A phenylalanine in a loop of LST7, from Saccharomyces cerevisiae, marks the site addressed by this antibody Fv. Aromatic side chains from both VH and VL gather around it, with charged target residues nearby. All structures and binding effects described here are computed, and none is measured experimentally.

Target sequence: MSSTVISLAHFCDKHGPRIISVTQSAEKGTLGEELLVPDYPTESYCESCLLQFPEESTRSMRCFIEDVPFITTQYSSIRYQLLNSIIKRAFSEETMIYDNMPFIFFDDLRGLNLVIGFKLYDENARGNERRYCFILTVDSRSHDDSMKMLSEHWNFIIGGFDKMIAYIKNIHKSEFLGKNKTVENNLETLNNNAFIGSYLRANKSKFGRNLVSLTDDKFLFVRIHKWNSFLLHTVMNENKLP

Starting Fv: VH: QITLKESGPTLVKPTQTLTLTCTFSGFSLSTSGVAVSWIRQPPGKALEWLASIYWNDDKYNNPSLKSRLTVTKDTSKNQVVLTMTNMDPVDTATYYCARLEDYTYFDSWGQGTLVTVSS VL: DIQMTQSPSSLSTSVGDRVTITCRASQGISSYLAWYQQKPGKAPKLLIYEASSLESGVASRFSGSGSGTDFTFTISSLQPEDVATYFCQQFYSYPRTFGQGTKLEIK

Computed backbone of the complex, before any changes:
Amino acid sequence: MSSTVISLAHFCDKHGPRIISVTQSAEKGTLGEELLVPDYPTESYCESCLLQFPEESTRSMRCFIEDVPFITTQYSSIRYQLLNSIIKRAFSEETMIYDNMPFIFFDDLRGLNLVIGFKLYDENARGNERRYCFILTVDSRSHDDSMKMLSEHWNFIIGGFDKMIAYIKNIHKSEFLGKNKTVENNLETLNNNAFIGSYLRANKSKFGRNLVSLTDDKFLFVRIHKWNSFLLHTVMNENKLP
Amino acid sequence: QITLKESGPTLVKPTQTLTLTCTFSGFSLSTSGVAVSWIRQPPGKALEWLASIYWNDDKYNNPSLKSRLTVTKDTSKNQVVLTMTNMDPVDTATYYCARLEDYTYFDSWGQGTLVTVSS
Amino acid sequence: DIQMTQSPSSLSTSVGDRVTITCRASQGISSYLAWYQQKPGKAPKLLIYEASSLESGVASRFSGSGSGTDFTFTISSLQPEDVATYFCQQFYSYPRTFGQGTKLEIK
Repeated sequence: MSSTVISLAHFCDKHGPRIISVTQSAEKGTLGEELLVPDYPTESYCESCLLQFPEESTRSMRCFIEDVPFITTQYSSIRYQLLNSIIKRAFSEETMIYDNMPFIFFDDLRGLNLVIGFKLYDENARGNERRYCFILTVDSRSHDDSMKMLSEHWNFIIGGFDKMIAYIKNIHKSEFLGKNKTVENNLETLNNNAFIGSYLRANKSKFGRNLVSLTDDKFLFVRIHKWNSFLLHTVMNENKLP
Repeated sequence: QITLKESGPTLVKPTQTLTLTCTFSGFSLSTSGVAVSWIRQPPGKALEWLASIYWNDDKYNNPSLKSRLTVTKDTSKNQVVLTMTNMDPVDTATYYCARLEDYTYFDSWGQGTLVTVSS
Repeated sequence: DIQMTQSPSSLSTSVGDRVTITCRASQGISSYLAWYQQKPGKAPKLLIYEASSLESGVASRFSGSGSGTDFTFTISSLQPEDVATYFCQQFYSYPRTFGQGTKLEIK
């Protein structure tokens, strides 16, 4: 039974620390169907907390690597109750630098956690920024086994999270610069109208935005799912690492 | 290796119902974002998407043909079936099945089967 | 429905020449466009996905560019085996729609 998971979390303006998605494996040779269905309806989540896939209504995705199913699903506080304390600690940790600096901590009940935080600019967000992190949680039967696995895969996991974070930041930067160039050009035309500039900012939604909106990449969570599934599979499969 | 193959009648009469089967290997419809789609091409004309069926049984039909099309799957047999009612000579075309991965484009195609609709 | 309009509808040119084919979408589709090659009597073959990404095993003389509504497909140096019809296809939304095709021939 695997207890290793990868989470994507953020600090929501409305909800505080919140997981967006959890990626985990099911037993080889099964379909992992029980992991696809959330325990509770997701209709009450705010936009920034939603896991969003293209052209569909479900909040889960499944792939198979060497007959092992990997499933990414929308967070539920009831289904993933043990992760709540992990994300609260991750976002309150004073050593967290939201720019590619990993850190680890151990939780007596939930095990070993490796965290890399990052930030994205969002004019709709408090302080004009949204804070995110990827978390690898190793919740094993053996404390020594968890430390051994993490130490053996440290550079691989960090490199993997760094690559996904760099991808997200790059496409967000492209989208952000495109939008701001258009707004900047309009404001230059109306440079003596502070009221009009304020009106334009007031008409932008105060609603939180998810990563799909921030990046204009409707396939973003598909990419995150497949990448996180790859990372988990490699960590769990000793034959993949020399 | 991914393969898809279309099978079914090559000649149907006007008003009859066409049933085509796509049998595939090298991938599974249990994978999210994967669909098998039907696309047709009248001789010398553009490709026209007909229908897609996804891993979770989500279905999309071309609105111009919506009431005529039914698509179903049997994941255990690696098969997808297209049923198209009230065939007309203008429906004469090569019919392809194709794989769509990750909600995107058609990355693997069957060889196609020509279906002629005539008296 | 998103209409895809290709230009030209046919093209005849010499081996070694640069070939340019354009595709216009009736609305913005970001970069969610693919290019296919279809040789006579054969199924389409994916060449380029996401506007500019070359599919594995496809020759480097093929390339694509563009975003939004205007897209370009280029063969840098035409080869005899490139005689085919080329199609663009949007995957921004359903229904998936194709351009009418560009038939490429050698003089």

Numbering runs sequentially along each chain rather than following an antibody scheme. That phenylalanine is target Phe219. Each design is made from, and compared with, the baseline, meaning the best sequence so far.

## Design 1: VH 30, 56 and 58

Changing VH serine 30 to leucine, asparagine 56 to aspartate and aspartate 58 to serine gives a predicted gain. Leu30 keeps the backbone hydrogen bond to target Arg62 and the contact with Phe64, and also reaches target Leu31. VH Ser58 hydrogen-bonds to target Ser57, while VH Glu101 loses its salt bridge to target Lys226. Added nonpolar contact may contribute, though no substitution is isolated. This becomes the baseline.

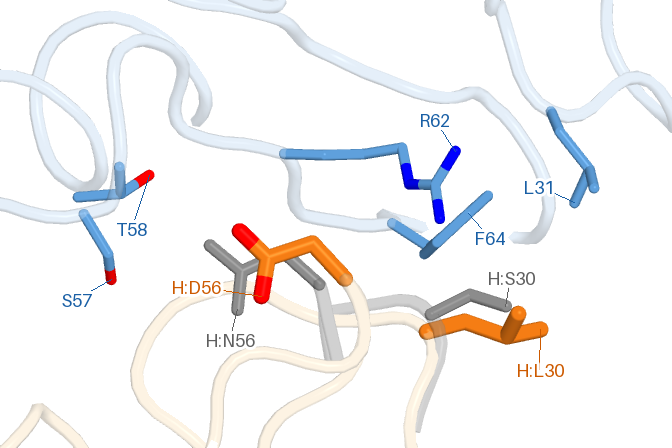
VH serine 30 to leucine and asparagine 56 to aspartate, with old side chains gray, new ones orange, and target Leu31, Thr58, Arg62 and Phe64 blue. Dashes in these pictures mark polar contacts in a single prediction; only those that persist from model to model count as bonds in the text.

## Design 2: VH 30, 35 and 56

With VH leucine 30 to serine, alanine 35 to arginine and aspartate 56 to serine, predicted affinity decreases sharply. No reliable binding arrangement emerges. Ala35 has no stable target contact, so a bulky arginine there may disturb the antibody's own loops, but the cause is unresolved. The baseline stands.

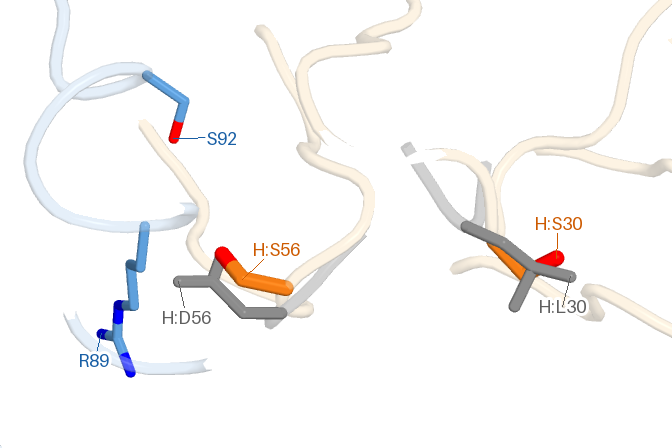
VH leucine 30 to serine and aspartate 56 to serine, with the old binder overlaid on the new pose near target Arg89 and Ser92.

## Design 3: VH 30, 58 and 59

The design with VH leucine 30 to arginine, serine 58 to lysine and lysine 59 to threonine is predicted to bind more tightly. Arginine, with its long aliphatic stem, preserves leucine's contacts with target Leu31 and Phe64. VH Lys58 rests against target Ser57 instead of hydrogen-bonding to it, and VH Thr59 stays off the interface. VH Tyr60 gains a hydrogen bond to the backbone of target Glu55. Individual contributions are unclear, and all three substitutions carry forward.

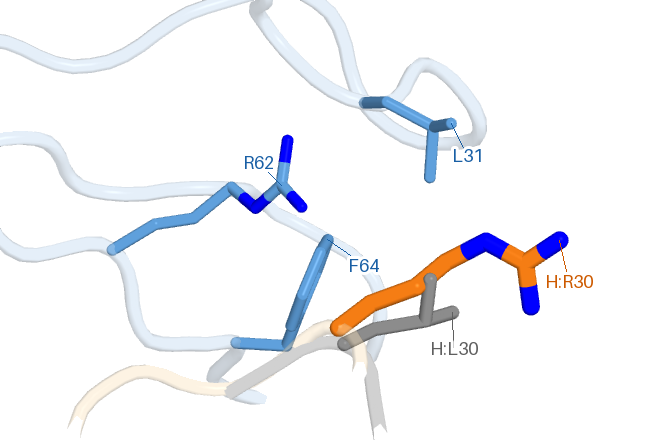
VH leucine 30 to arginine beside target Leu31, Arg62 and Phe64.

## Design 4: VH 104

VH threonine 104 to glutamine leaves predicted affinity about the same. Either side chain lies against target Phe219, so the extra length appears to add little here. The substitution is not kept.

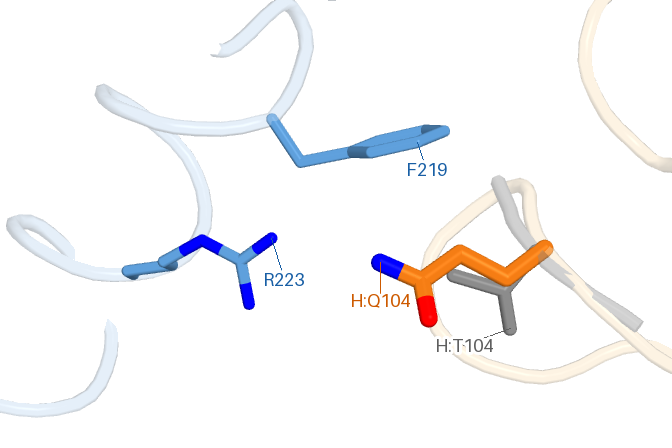
VH threonine 104 to glutamine with target Phe219 and Arg223.

## Design 5: VH 56

VH aspartate 56 to glutamate is expected neither to help nor to hurt. Aspartate only grazes target Ser57 and Thr58, and glutamate finds no lasting partner. A new salt bridge from VH Lys58 to target Glu56 brings no evident benefit, and the baseline holds.

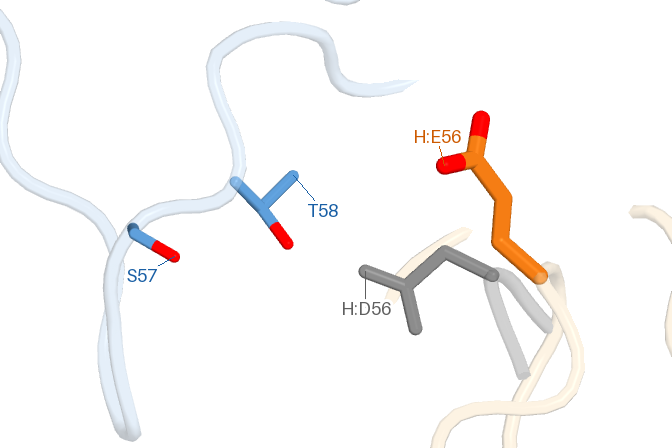
VH aspartate 56 to glutamate near target Ser57 and Thr58.

## Design 6: VH 35 and VL 30

After VH alanine 35 to serine and VL serine 30 to asparagine, the modelled interaction is about as strong as before. VH Ser35 remains out of contact, whereas VL Asn30 hydrogen-bonds to the backbone and side chain of target Asp216. Losses elsewhere, including VH Tyr103 against target Val222, may offset this. Neither substitution is retained.

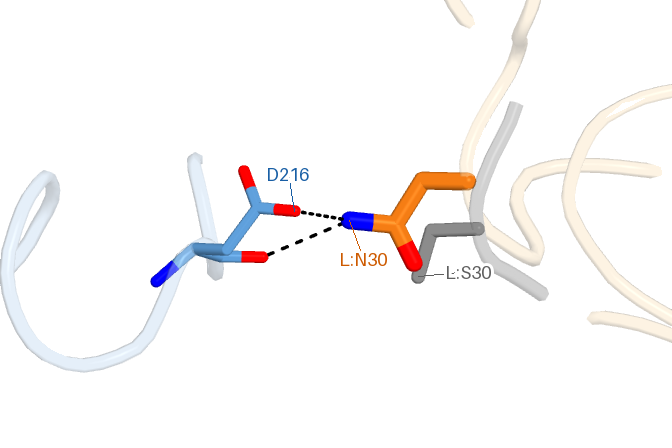
VL serine 30 to asparagine beside target Asp216.

## Design 7: VH 30, 58 and 59

VH arginine 30 to serine, lysine 58 to asparagine and threonine 59 to lysine produce a large predicted loss. Serine keeps the contacts with target Arg62 and Phe64 but cannot reach Leu31, and VH Asn58 only brushes target Ser57. Reduced packing by the shorter side chains is a plausible cause. The baseline is unchanged.

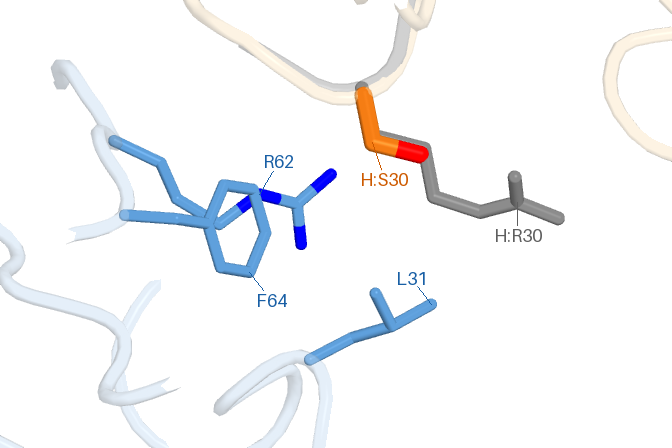
VH arginine 30 to serine with target Leu31, Arg62 and Phe64.

## Design 8: VH 30 and 103

Combining VH arginine 30 to valine with tyrosine 103 to isoleucine is expected to hurt greatly. In the baseline, Tyr103 lies against target Pro54, Glu55, Phe219 and Val222 and hydrogen-bonds to Ser57. The variant cannot be placed reliably and is dropped. Isoleucine may fail to span this surface as a ring does, although valine could share responsibility.

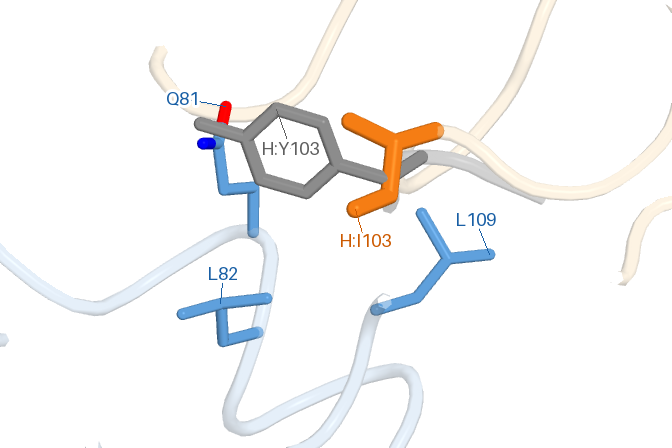
VH tyrosine 103 to isoleucine, with the old binder overlaid on the new pose near target Gln81, Leu82 and Leu109.

## Design 9: VH 56, 60 and 104

With VH aspartate 56 to glutamate, tyrosine 60 to arginine and threonine 104 to glutamine, predicted affinity increases. Arg60 forms a salt bridge with target Glu55, replacing tyrosine's packing and hydrogen bond to that residue's backbone. VH Arg30 trades target Leu31 for a salt bridge with target Asp67. VH Glu56 remains peripheral, and VH Gln104 meets target Phe219. Both are neutral alone, which suggests a role for Arg60 or for the combination. This becomes the baseline.

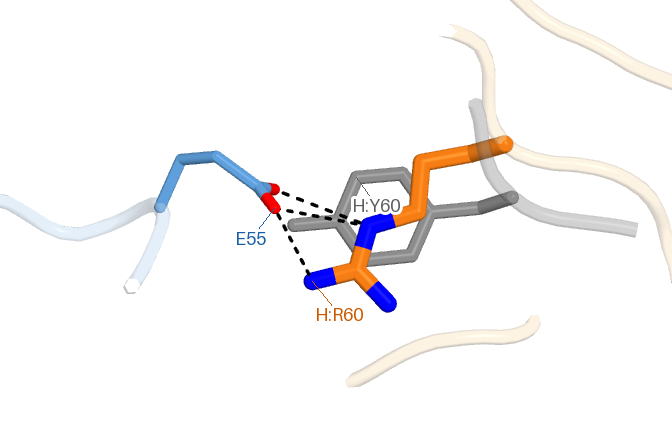
VH tyrosine 60 to arginine beside target Glu55.

## Design 10: VH 30 and 103

The design with VH arginine 30 to valine and tyrosine 103 to serine is predicted to bind far more weakly. It has no dependable docked structure and is discarded. Serine probably cannot replace the ring against target Phe219 and Val222, but valine, unable to pair with target Asp67, again confounds the comparison.

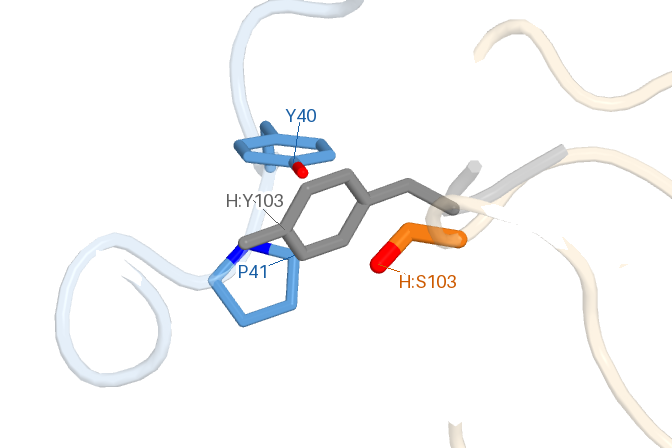
VH tyrosine 103 to serine, with the old binder overlaid on the new pose near target Tyr40 and Pro41.

## Design 11: VL 30 and 55

VL serine 30 to asparagine and glutamate 55 to glutamine give no clear predicted change. Asn30 turns a glancing contact with target Asp216 into hydrogen bonds, which may merely replace bonds to water. VL position 55 has no steady partner in either form. The baseline stays.

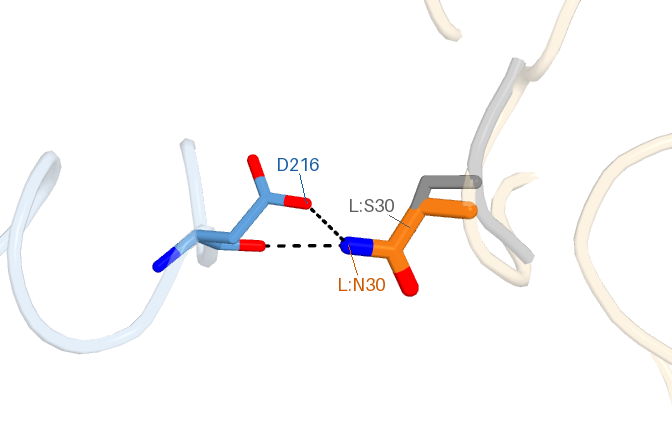
VL serine 30 to asparagine near target Asp216.

## Design 12: VH 104

On reverting VH glutamine 104 to threonine, the modelled interaction gets weaker. Both residues contact target Phe219, so local contacts do not explain the loss, though VH Arg30 gives up its salt bridge to target Asp67. Given design 4, glutamine's value seems to depend on the surrounding sequence. Gln104 is retained.

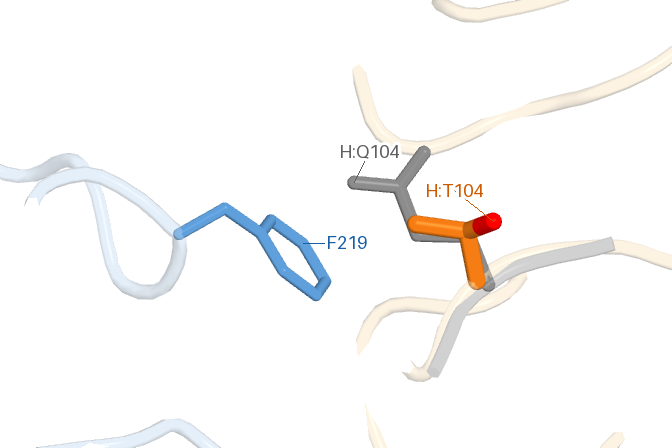
VH glutamine 104 to threonine beside target Phe219.

## Design 13: VL 30 and 94

VL serine 30 to asparagine with tyrosine 94 to tryptophan leaves predicted affinity essentially level. Asn30 hydrogen-bonds to the backbone of target Asp216, while the larger ring, like tyrosine, only skims target Glu55. Neither is adopted.

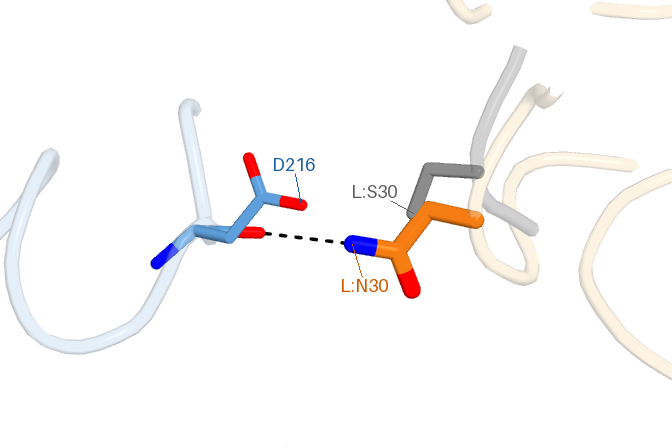
VL serine 30 to asparagine with target Asp216.

## Design 14: VH 101 and VL 94

With VH glutamate 101 to glutamine and VL tyrosine 94 to tryptophan, the Fv is predicted to bind about as tightly. Glutamine loses the salt bridge to target Lys226, and tryptophan remains marginal. VH Asp102 still pairs with that lysine, and new contacts between VH Tyr54 and target Glu55 may compensate. The baseline stands.

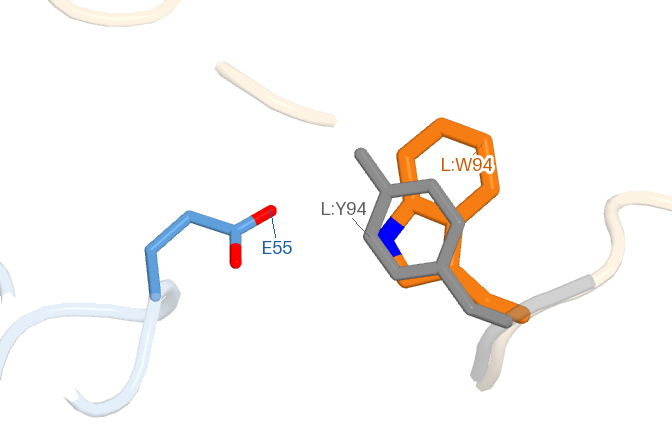
VL tyrosine 94 to tryptophan near target Glu55.

## Selected design and site preferences

Design 9 is the best overall, with a large predicted gain over the start. It carries VH Arg30, Glu56, Lys58, Thr59, Arg60 and Gln104, with VL unchanged.

Final Fv: VH: QITLKESGPTLVKPTQTLTLTCTFSGFSLRTSGVAVSWIRQPPGKALEWLASIYWEDKTRNNPSLKSRLTVTKDTSKNQVVLTMTNMDPVDTATYYCARLEDYQYFDSWGQGTLVTVSS VL: DIQMTQSPSSLSTSVGDRVTITCRASQGISSYLAWYQQKPGKAPKLLIYEASSLESGVASRFSGSGSGTDFTFTISSLQPEDVATYFCQQFYSYPRTFGQGTKLEIK

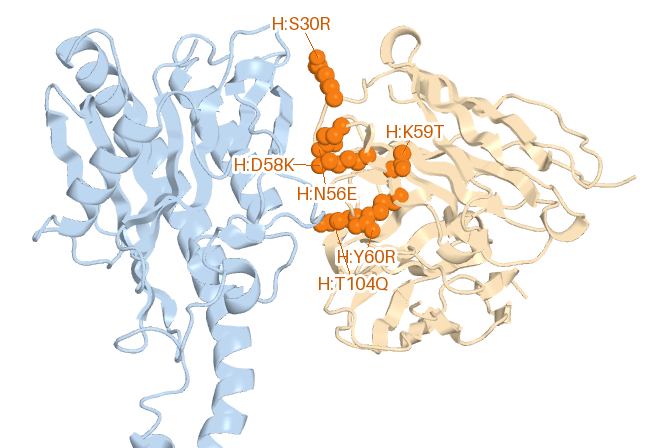
The final complex, with the target pale blue, the binder pale orange and side chains that differ from the start as orange spheres.

The predictions favor an aromatic enclosure for target Phe219, built from VH Tyr103, VL Tyr32 and VL Phe91 and joined by VH Gln104. Complementary charges surround it: VH Arg60 meets target Glu55, VH Asp102 meets target Lys226, and VL Glu50 meets target Arg223. VH Ser32 pairs with the backbone of target Arg62. The roles of Ser32, Asp102 and these VL residues rest on modelled contacts alone.

Long side chains appear preferable at VH 30, to reach past target Phe64 toward Leu31 or Asp67. Extra hydrogen bonds from VL 30 and a larger ring at VL 94 offer no evident predicted gain. The predictions disfavor combinations that shorten VH 30 while removing the ring at VH 103, placing arginine at VH 35, or giving up VH Lys58 and Thr59.